A small, largely helical patch that mixes greasy and charged side chains poses an awkward chemical problem: a binder has to cover a tryptophan and several aliphatic residues without stranding the nearby acids and arginines away from water. The patch belongs to the cytotoxic translational repressor of a toxin-antitoxin stability system from Streptomyces jumonjinensis, and the binder is an antibody Fv. All structures and binding outcomes here are computed, not measured.

Target: MTWRVIIPTDFQQRIWDLPPGPRSALHDFVAERLRIDPHAATSPYGQDPGGPVQVRTAAVGPLITAWIVSAKSGDITLVELVHAG

Starting design: VH: EVQLVQSGAEVKKPGSSVKVSCKASGYTFTDYDINWVRQAPGQGLEWMGEIVLKAELIFYAQKFQGRVTITADKSTSTAYMELSSLRSEDTAVYYCARNLTPRYRDDYFGYWGQGTTVTVSS VL: DIQMTQSPSSLSASVGDRVTITCRISENIDNYLAWYQQKPGKAPKLLIYAADNLADGVPSRFSGSGSGTDFTLTISSLQPEDFATYYCQHYYKLPLTFGQGTKLEIK

Folding the sequences together gives this model.
């Protein structure tokens, strides 16, 4: 099963402005892990009780990311991106 | 030989939609990005958006957000651009273009489709 | 959006002339600039990338220079086949934008 990854407009420029290492790491993460098995690629945010729509997080190199993973729609939406490095 | 072959010319009425195809050959389709650029008659070039095929990440120029949909079919090595709610000012030649190399900040276009003329008229 | 202004908008020149086209950019884009040639009825053709790198198959009479906010495309000895419109394009950030074009007419 292949999921659809959605990058909201306000994040598109932030991804474009990432340094080459982090940007490449994010692209690889999405292509090879996130859209293949988002629950294996991410961790629950806080005390997530589960369900068809979850907030999940992942560290991707120096990036801290958060996603809404919806089993209802098959969509994975980026909702937080922080370059910690 | 890298080739991008686009679908044929279209004549559309205002309010309708158009879907332009771009069939790629001569390279590994998912290793590169596909961009869409249009050119109104007698005007310059206008970037519409891109698909990063490796990740299926899609970026749209804000001007077209909500009216343009970019997709791809990896099994046929074909990219698509659909523009909805057409207006007369959408009359243009629409190009697909591929980046020359898939490197950091290398979004310049070494390969272009032949262009698809879309005419929007009553 | 990054604004790109080409000068001149059009010019006429004779075969053998040295032609210079400039592209002025609204913010520093380092060297993330490309130049294209477009002939009537044809798709654009990449000439220069990274400000000064000549694309494969492009004649050596074409050259690019500049960085930051001011860039130049030069044709050292104009040929009849160089009649075209020339565009600069940045790839520093989204959205990608192009200059308004410079139409070169051979006298």
């Amino acid at each position: 099963m292949t999921w659809r990854v959605i990058i909201p407009t306000d994040f598109q420029q932030r991804i474009w402005d990432l340094p080459p290492g982090p940007r490449s790491a994010l692209h690889d993460f999405v292509a090879e892990r996130l859209r293949i098995d988002p629950h294996a690629a991410t961790s629950p945010y806080g005390q997530d009780p589960g369900g068809p729509v979850q907030v999940r997080t992942a560290a991707v190199g120096p990036l801290i990311t958060a996603w809404i993973v919806s089993a209802k729609s098959g969509d994975i939406t980026l909702v937080e991106l922080v370059h910690a490095g | 030989e890298v080739q991008l072959v686009q679908s044929g010319a279209e004549v559309k009425k205002p309010g309708s939609s158009v879907k332009v195809s771009c069939k790629a050959s001569g390279y590994t389709f998912t290793d590169y990005d596909i961009n869409w650029v249009r050119q109104a008659p007698g005007q310059g070039l206008e970037w519409m958006g891109e698909i990063v095929l490796k990740a299926e990440l899609i970026f749209y120029a804000q001007k077209f957000q909500g009216r343009v949909t970019i997709t791809a079919d990896k099994s046929t090595s074909t990219a698509y651009m659909e523009l909805s709610s057409l207006r007369s000012e959408d009359t243009a030649v629409y190009y697909c273009a591929r980046n020359l190399t898939p490197r950091y900040r290398d979004d310049y276009f070494g390969y272009w489709g032949q262009g698809t003329t879309v005419t929007v008229s009553s | 959006d990054i604004q790109m202004t080409q000068s001149p908008s059009s010019l006429s020149a004779s075969v053998g002339d040295r032609v210079t086209i400039t592209c002025r950019i609204s913010e520093n884009i380092d060297n993330y600039l490309a130049w294209y040639q477009q002939k009537p009825g044809k798709a654009p053709k990449l000439l220069i990338y990274a400000a000064d790198n000549l694309a494969d198959g492009v004649p050596s009479r074409f050259s690019g220079s500049g960085s930051g906010t001011d860039f130049t495309l030069t044709i050292s000895s104009l040929q009849p086949e160089d009649f075209a419109t020339y565009y600069c394009q940045h790839y520093y950030k989204l959205p990608l934008t192009f200059g308004q074009g410079t139409k070169l007419e051979i006298k």

Numbering is sequential along each chain. Binder residues carry VH or VL, and unlabelled residues belong to the target.

In the starting model, CDR-H2 rests VH L57 on V5, I7, H27 and V30, and pairs VH K54 with D28 and VH E56 with R35. CDR-H3 reaches P20 and R23, while CDR-L3 lies against W16. This is the first working design, the best so far, on which each mutant is built and against which it is judged.

## Mutant 1

Together, VH A55G, R105S and D107S compute as unfavorable for binding. The mutations remove the CDR-H2 methyl group resting on V30 and shorten two CDR-H3 residues near W16. Lost packing is a plausible cause, but the mutant has no reliable pose in which to check it.

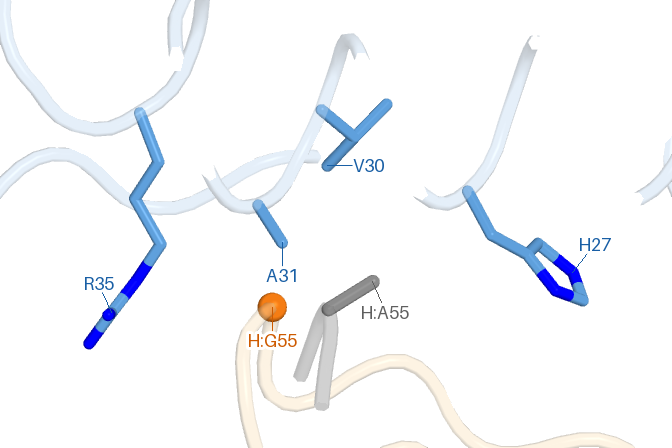
VH A55G beside H27, V30, A31 and R35, with the old side chain gray, the new one orange and target residues blue. Throughout, dashed lines are the polar contacts of just the one model drawn; the text goes by what most predictions agree on, which may be fewer bonds.

## Mutant 2

VH Y104P with VL Y92R and L96I leaves a weaker predicted binder. VH Y104 ordinarily packs against P20 and R23, VL L96 covers W16, and VL Y92 grazes it. Proline removes a broad ring and constrains the backbone, although the placement is too uncertain to single it out.

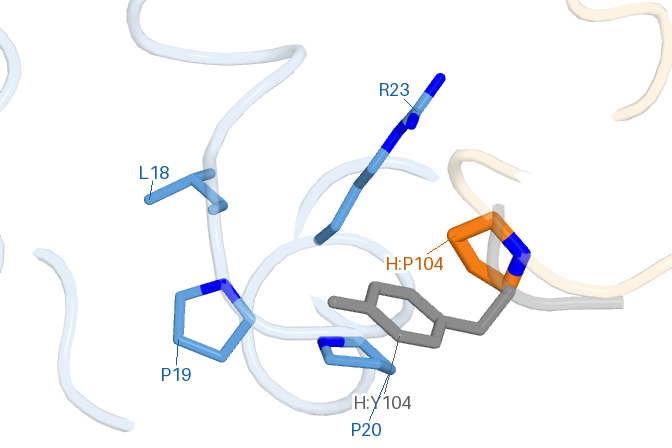
VH Y104P near L18, P19, P20 and R23.

## Mutant 3

With VH K54V, F59Y and R105V, the Fv is expected to associate less readily with the target. Valine cannot keep the salt bridge from VH K54 to D28. VH F59 starts against Q12 and I15, and VH R105 at the interface rim; where their replacements settle is unresolved.

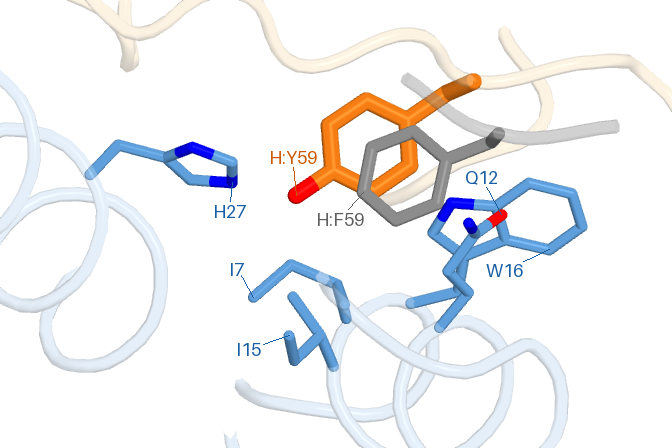
VH F59Y among I7, Q12, I15, W16 and H27.

## Mutant 4

Once VL K93I is made, the modelled grip is far looser. This CDR-L3 lysine only brushes Q13 and W16, so its contacts do not explain the size of the loss, and no dependable pose emerges. Its charge or flexibility may matter.

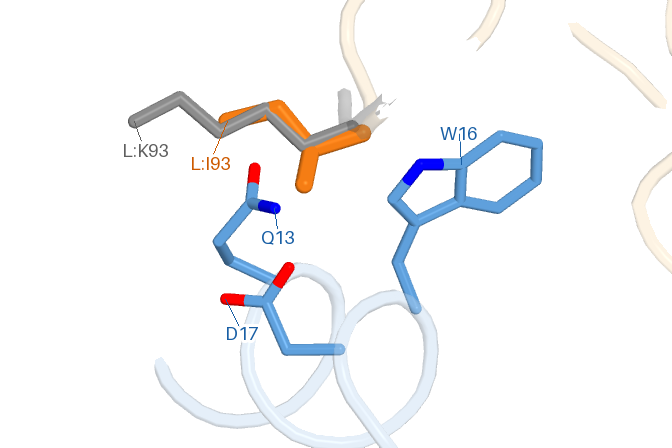
VL K93I, overlaid on the earlier pose, beside Q13, W16 and D17.

## Mutant 5

For VL L94V, predicted affinity is lower. The leucine packs against Q12 and W16 and makes a backbone hydrogen bond to Q13. Valine may fit this spot less well, though the mutant cannot be placed with confidence.

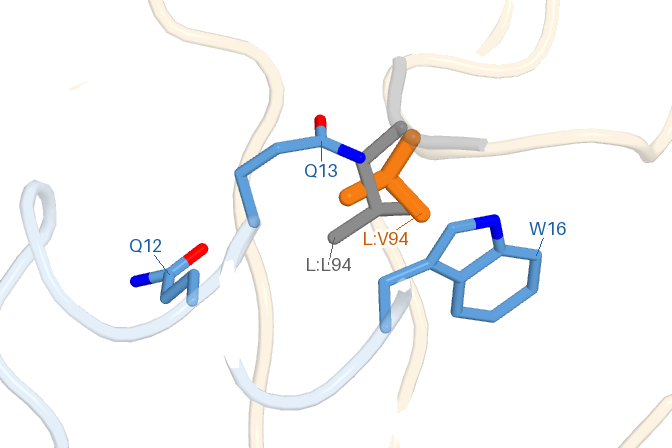
VL L94V, overlaid on the earlier pose, beside Q12, Q13 and W16.

## Mutant 6

The computed effect of VH Y104F with VL K93V and L96S is strongly negative. The ring over P20 and R23 loses its hydroxyl, and the leucine on W16 becomes small and polar. The new contacts are unknown, but losing VL K93 again accompanies a setback.

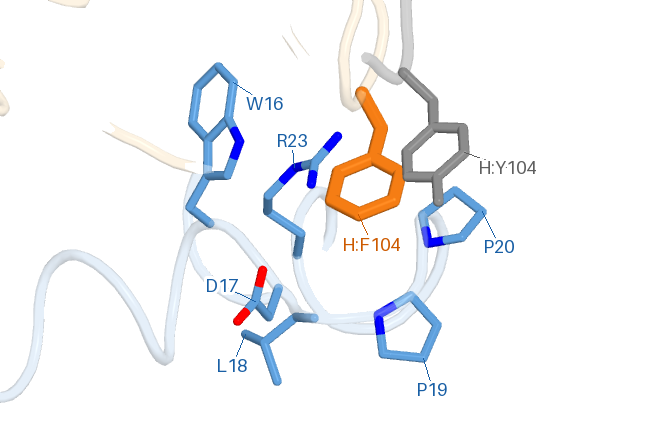
VH Y104F, overlaid on the earlier pose, near W16, P20 and R23.

## Mutant 7

VL Y91W makes the Fv a poorer binder in the prediction. The tyrosine just skims W16, and a larger ring yields no convincing complex. The indole may be hard to accommodate within CDR-L3, but the contacts cannot tell us.

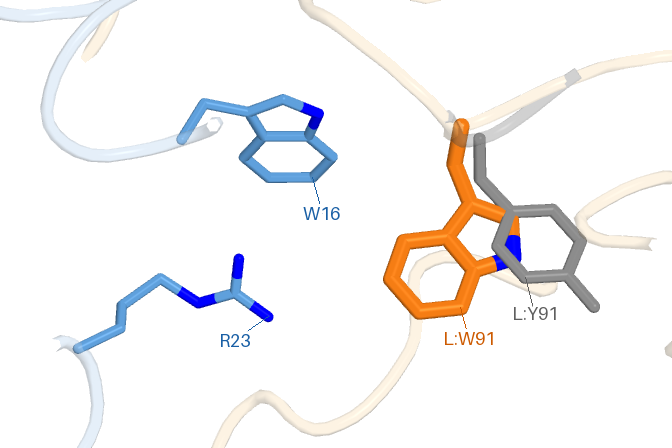
VL Y91W, overlaid on the earlier pose, beside W16 and R23.

## Mutant 8

The target is predicted to associate less readily with the VH E56Q, Y104R and D107Y mutant. Glutamine gives up the charge that pairs with R35, arginine replaces a ring lying against R23, and tyrosine adds bulk by W16. Poorer charge matching could contribute, although the binding geometry is undetermined.

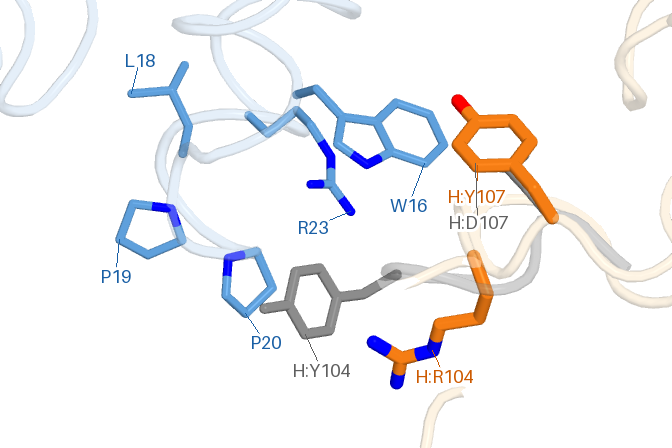
VH Y104R and D107Y, overlaid on the earlier pose, near W16, P20 and R23.

## Mutant 9

With VH E56D and VL L94W and P95V in place, the Fv is expected to hold the target much more loosely. The acid reaching R35 gets shorter, and the residue on Q12 and W16 much larger. VL P95 has no persistent contact but may shape its loop. Without a settled pose, these effects are inseparable.

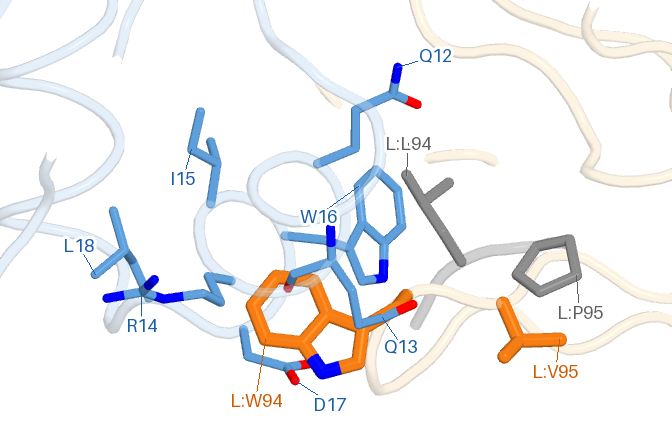
VL L94W and P95V, overlaid on the earlier pose, along the target from Q12 to L18.

## Mutant 10

For VH L57F, F59K and R105L, computed affinity falls sharply. Phenylalanine may crowd the space VH L57 fills among V5, I7, H27 and V30, while lysine puts a charge where a ring meets Q12 and I15. The third mutation is peripheral. No trustworthy model is available to test these ideas.

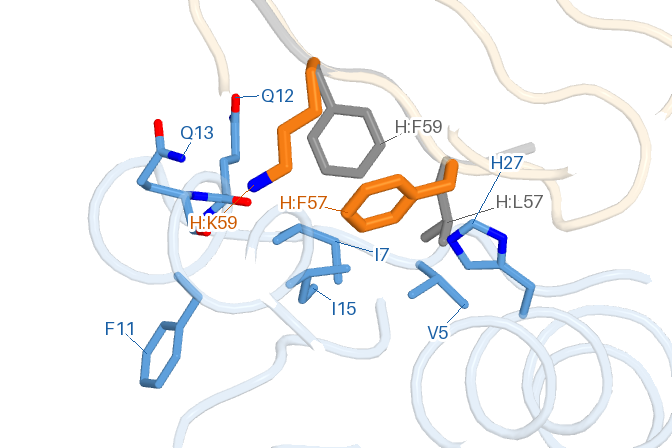
VH L57F and F59K, overlaid on the earlier pose, near V5, I7, Q12, I15 and H27.

## Mutant 11

VH E50V and F59Q with VL K93P compute as a loss for binding. The ring on Q12 and I15 disappears, along with two charged residues at the edge of W16. The pose is again ill defined, and the starting design remains the working design.

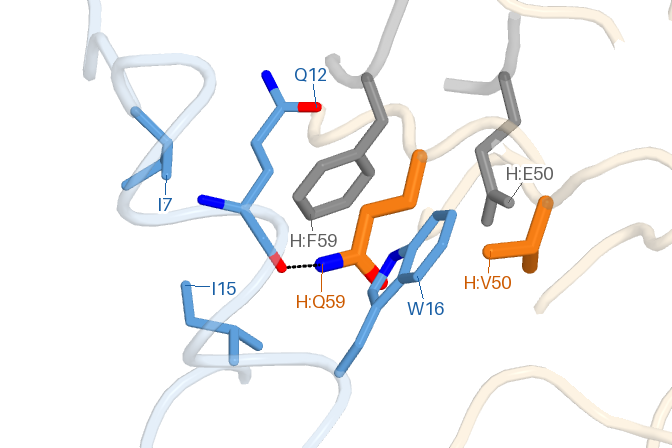
VH F59Q and E50V near I7, Q12, I15 and W16.

## Mutant 12

VH V52I, R105E and D107N give a much stronger predicted binder, and the pose shifts. VH I52 keeps the contact with H27. VH E105 packs on S24, whereas the arginine only brushed W16, D17 and R23, and VH N107 gives up the aspartate's contact with W16.

Elsewhere, VH F59 gains W16, VH A55 gains A31, and VH Y104 trades P20 for H27, while the salt bridge from VH K54 to D28 is lost. Removing a positive charge near R23 and an acid from W16 may allow this reseating, but no mutation can take sole credit. All three enter the working design.

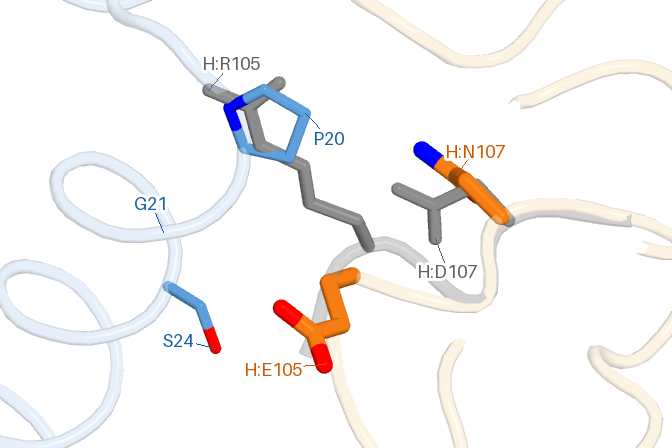
VH R105E and D107N near P20, G21 and S24, with the old binder overlaid on the new pose.

## Mutant 13

With VH F59Y alone, the Fv is predicted to associate far more readily. The ring keeps Q12 and W16 and now also packs against and hydrogen-bonds to H27, which VH I52 releases. The added hydroxyl is the likely source of the gain. The same mutation appears in mutant 3, but with different companions and before the pose shifted, so its value may depend on context. It is carried forward.

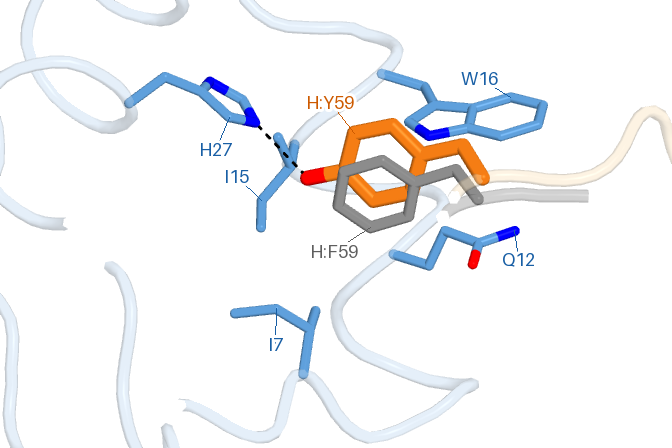
VH F59Y among I7, Q12, I15, W16 and H27.

## Mutant 14

Once VH K54R and VL Y91F and Y92H are made, the modelled grip loosens, and the pose moves. VH R54 exchanges the lysine's backbone hydrogen bond to R35 for a salt bridge with D28, packing on A31 and a hydrogen bond to the S24 backbone. VL F91 goes from grazing R23 to packing on P20.

VL H92, however, merely skims W16, where the tyrosine covered P20 and made a backbone hydrogen bond to R23. VH Y104 loses H27, VH A55 loses A31, and VL L94 loses its main-chain bond to W16. New packing by VH I52 and A55 on H27 and VH E50 on W16 apparently fails to compensate. The working design stays unchanged.

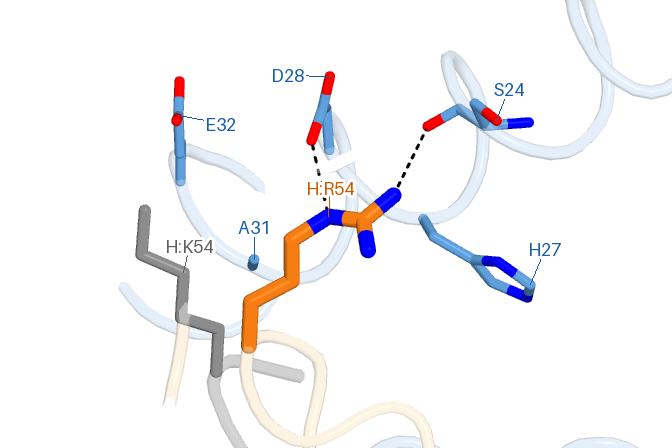
VH K54R near S24, H27, D28, A31 and E32.

## Mutant 15

For VH P102E, E105S and N107A, predicted affinity is about the same. VH positions 102 and 107 make no lasting contact before or after, and VH S105 keeps P20 while losing S24. This suggests that the acid at VH 105 is not itself essential. The mutations are not kept.

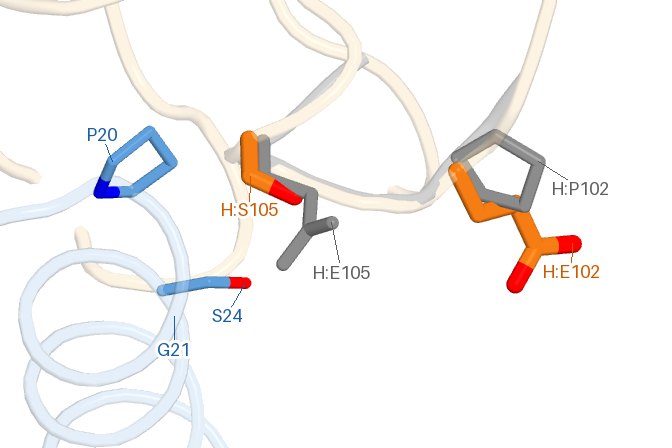
VH E105S and P102E near P20, G21 and S24.

## Mutant 16

VH K54R with VL Y92W and L94P computes as favorable for binding. This time VH R54 keeps the backbone hydrogen bond to R35 while pairing with D28 and E32 and packing on A31, a natural fit for a long, broad cation. VL W92 preserves the tyrosine's contacts with P20 and R23. VL P94 loses the main-chain bond to W16 but packs against W16 and R23, and VL K93 now also rests on W16.

Because VH K54R occurs in mutant 14 too, its CDR-L3 partners probably help decide the outcome. All three mutations are kept.

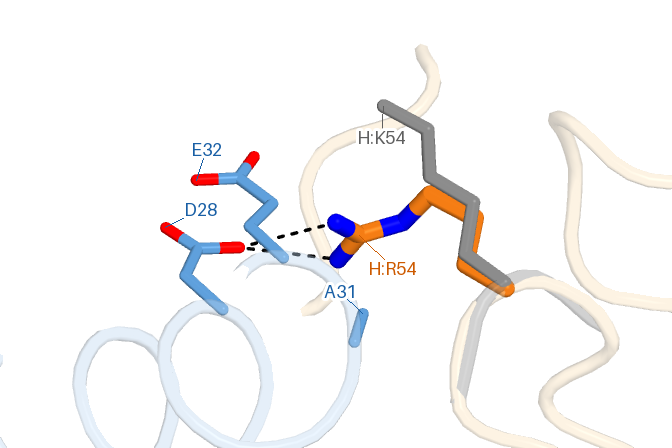
VH K54R beside D28, A31 and E32.

## The resulting design

Mutant 16 is the best overall, with a confidently modelled interface and far better predicted binding than the start. It carries VH V52I, K54R, F59Y, R105E and D107N, plus VL Y92W and L94P.

Final design: VH: EVQLVQSGAEVKKPGSSVKVSCKASGYTFTDYDINWVRQAPGQGLEWMGEIILRAELIYYAQKFQGRVTITADKSTSTAYMELSSLRSEDTAVYYCARNLTPRYEDNYFGYWGQGTTVTVSS VL: DIQMTQSPSSLSASVGDRVTITCRISENIDNYLAWYQQKPGKAPKLLIYAADNLADGVPSRFSGSGSGTDFTLTISSLQPEDFATYYCQHYWKPPLTFGQGTKLEIK

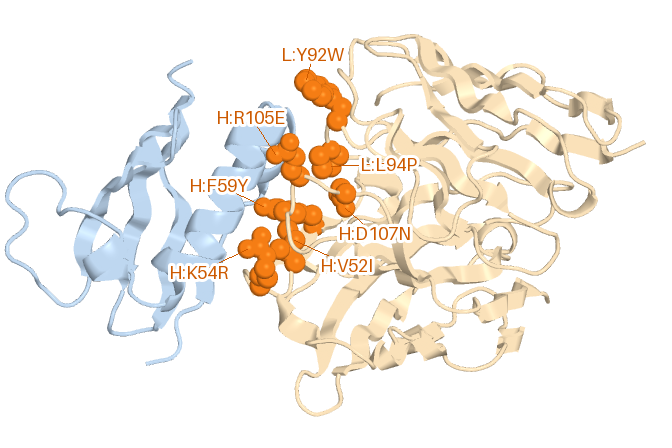
The final complex, with the target pale blue, the binder pale orange and the side chains that differ from the start as orange spheres.

The predictions favor enclosing W16 with rings and nonpolar carbon, supplied by VH W47 and Y59 and VL K93, P94 and P95. The clearest single preference is for tyrosine at VH 59, which covers Q12 and W16 while hydrogen-bonding to H27. They also favor aromatics along the helix, with VL Y32 and W92 on P20 and VH Y104 across R23, S24 and H27. Aliphatic residues suit the neighboring patch, where VH L57 meets V5 and I7, and VH A55 meets V30 and A31.

Around this core, the models favor matched charges: arginine at VH 54 for D28 and E32, glutamate at VH 56 for R35, and lysine at VL 93 for D17. VH 102, 105 and 107 look fairly tolerant in the later pose. The predictions argue against isoleucine at VL 93, tryptophan at VL 91 and valine at VL 94, each tested alone in the starting design. Less certainly, since these mutations come in groups, they discourage enlarging VH L57 or giving up the rings at VH 59 and 104.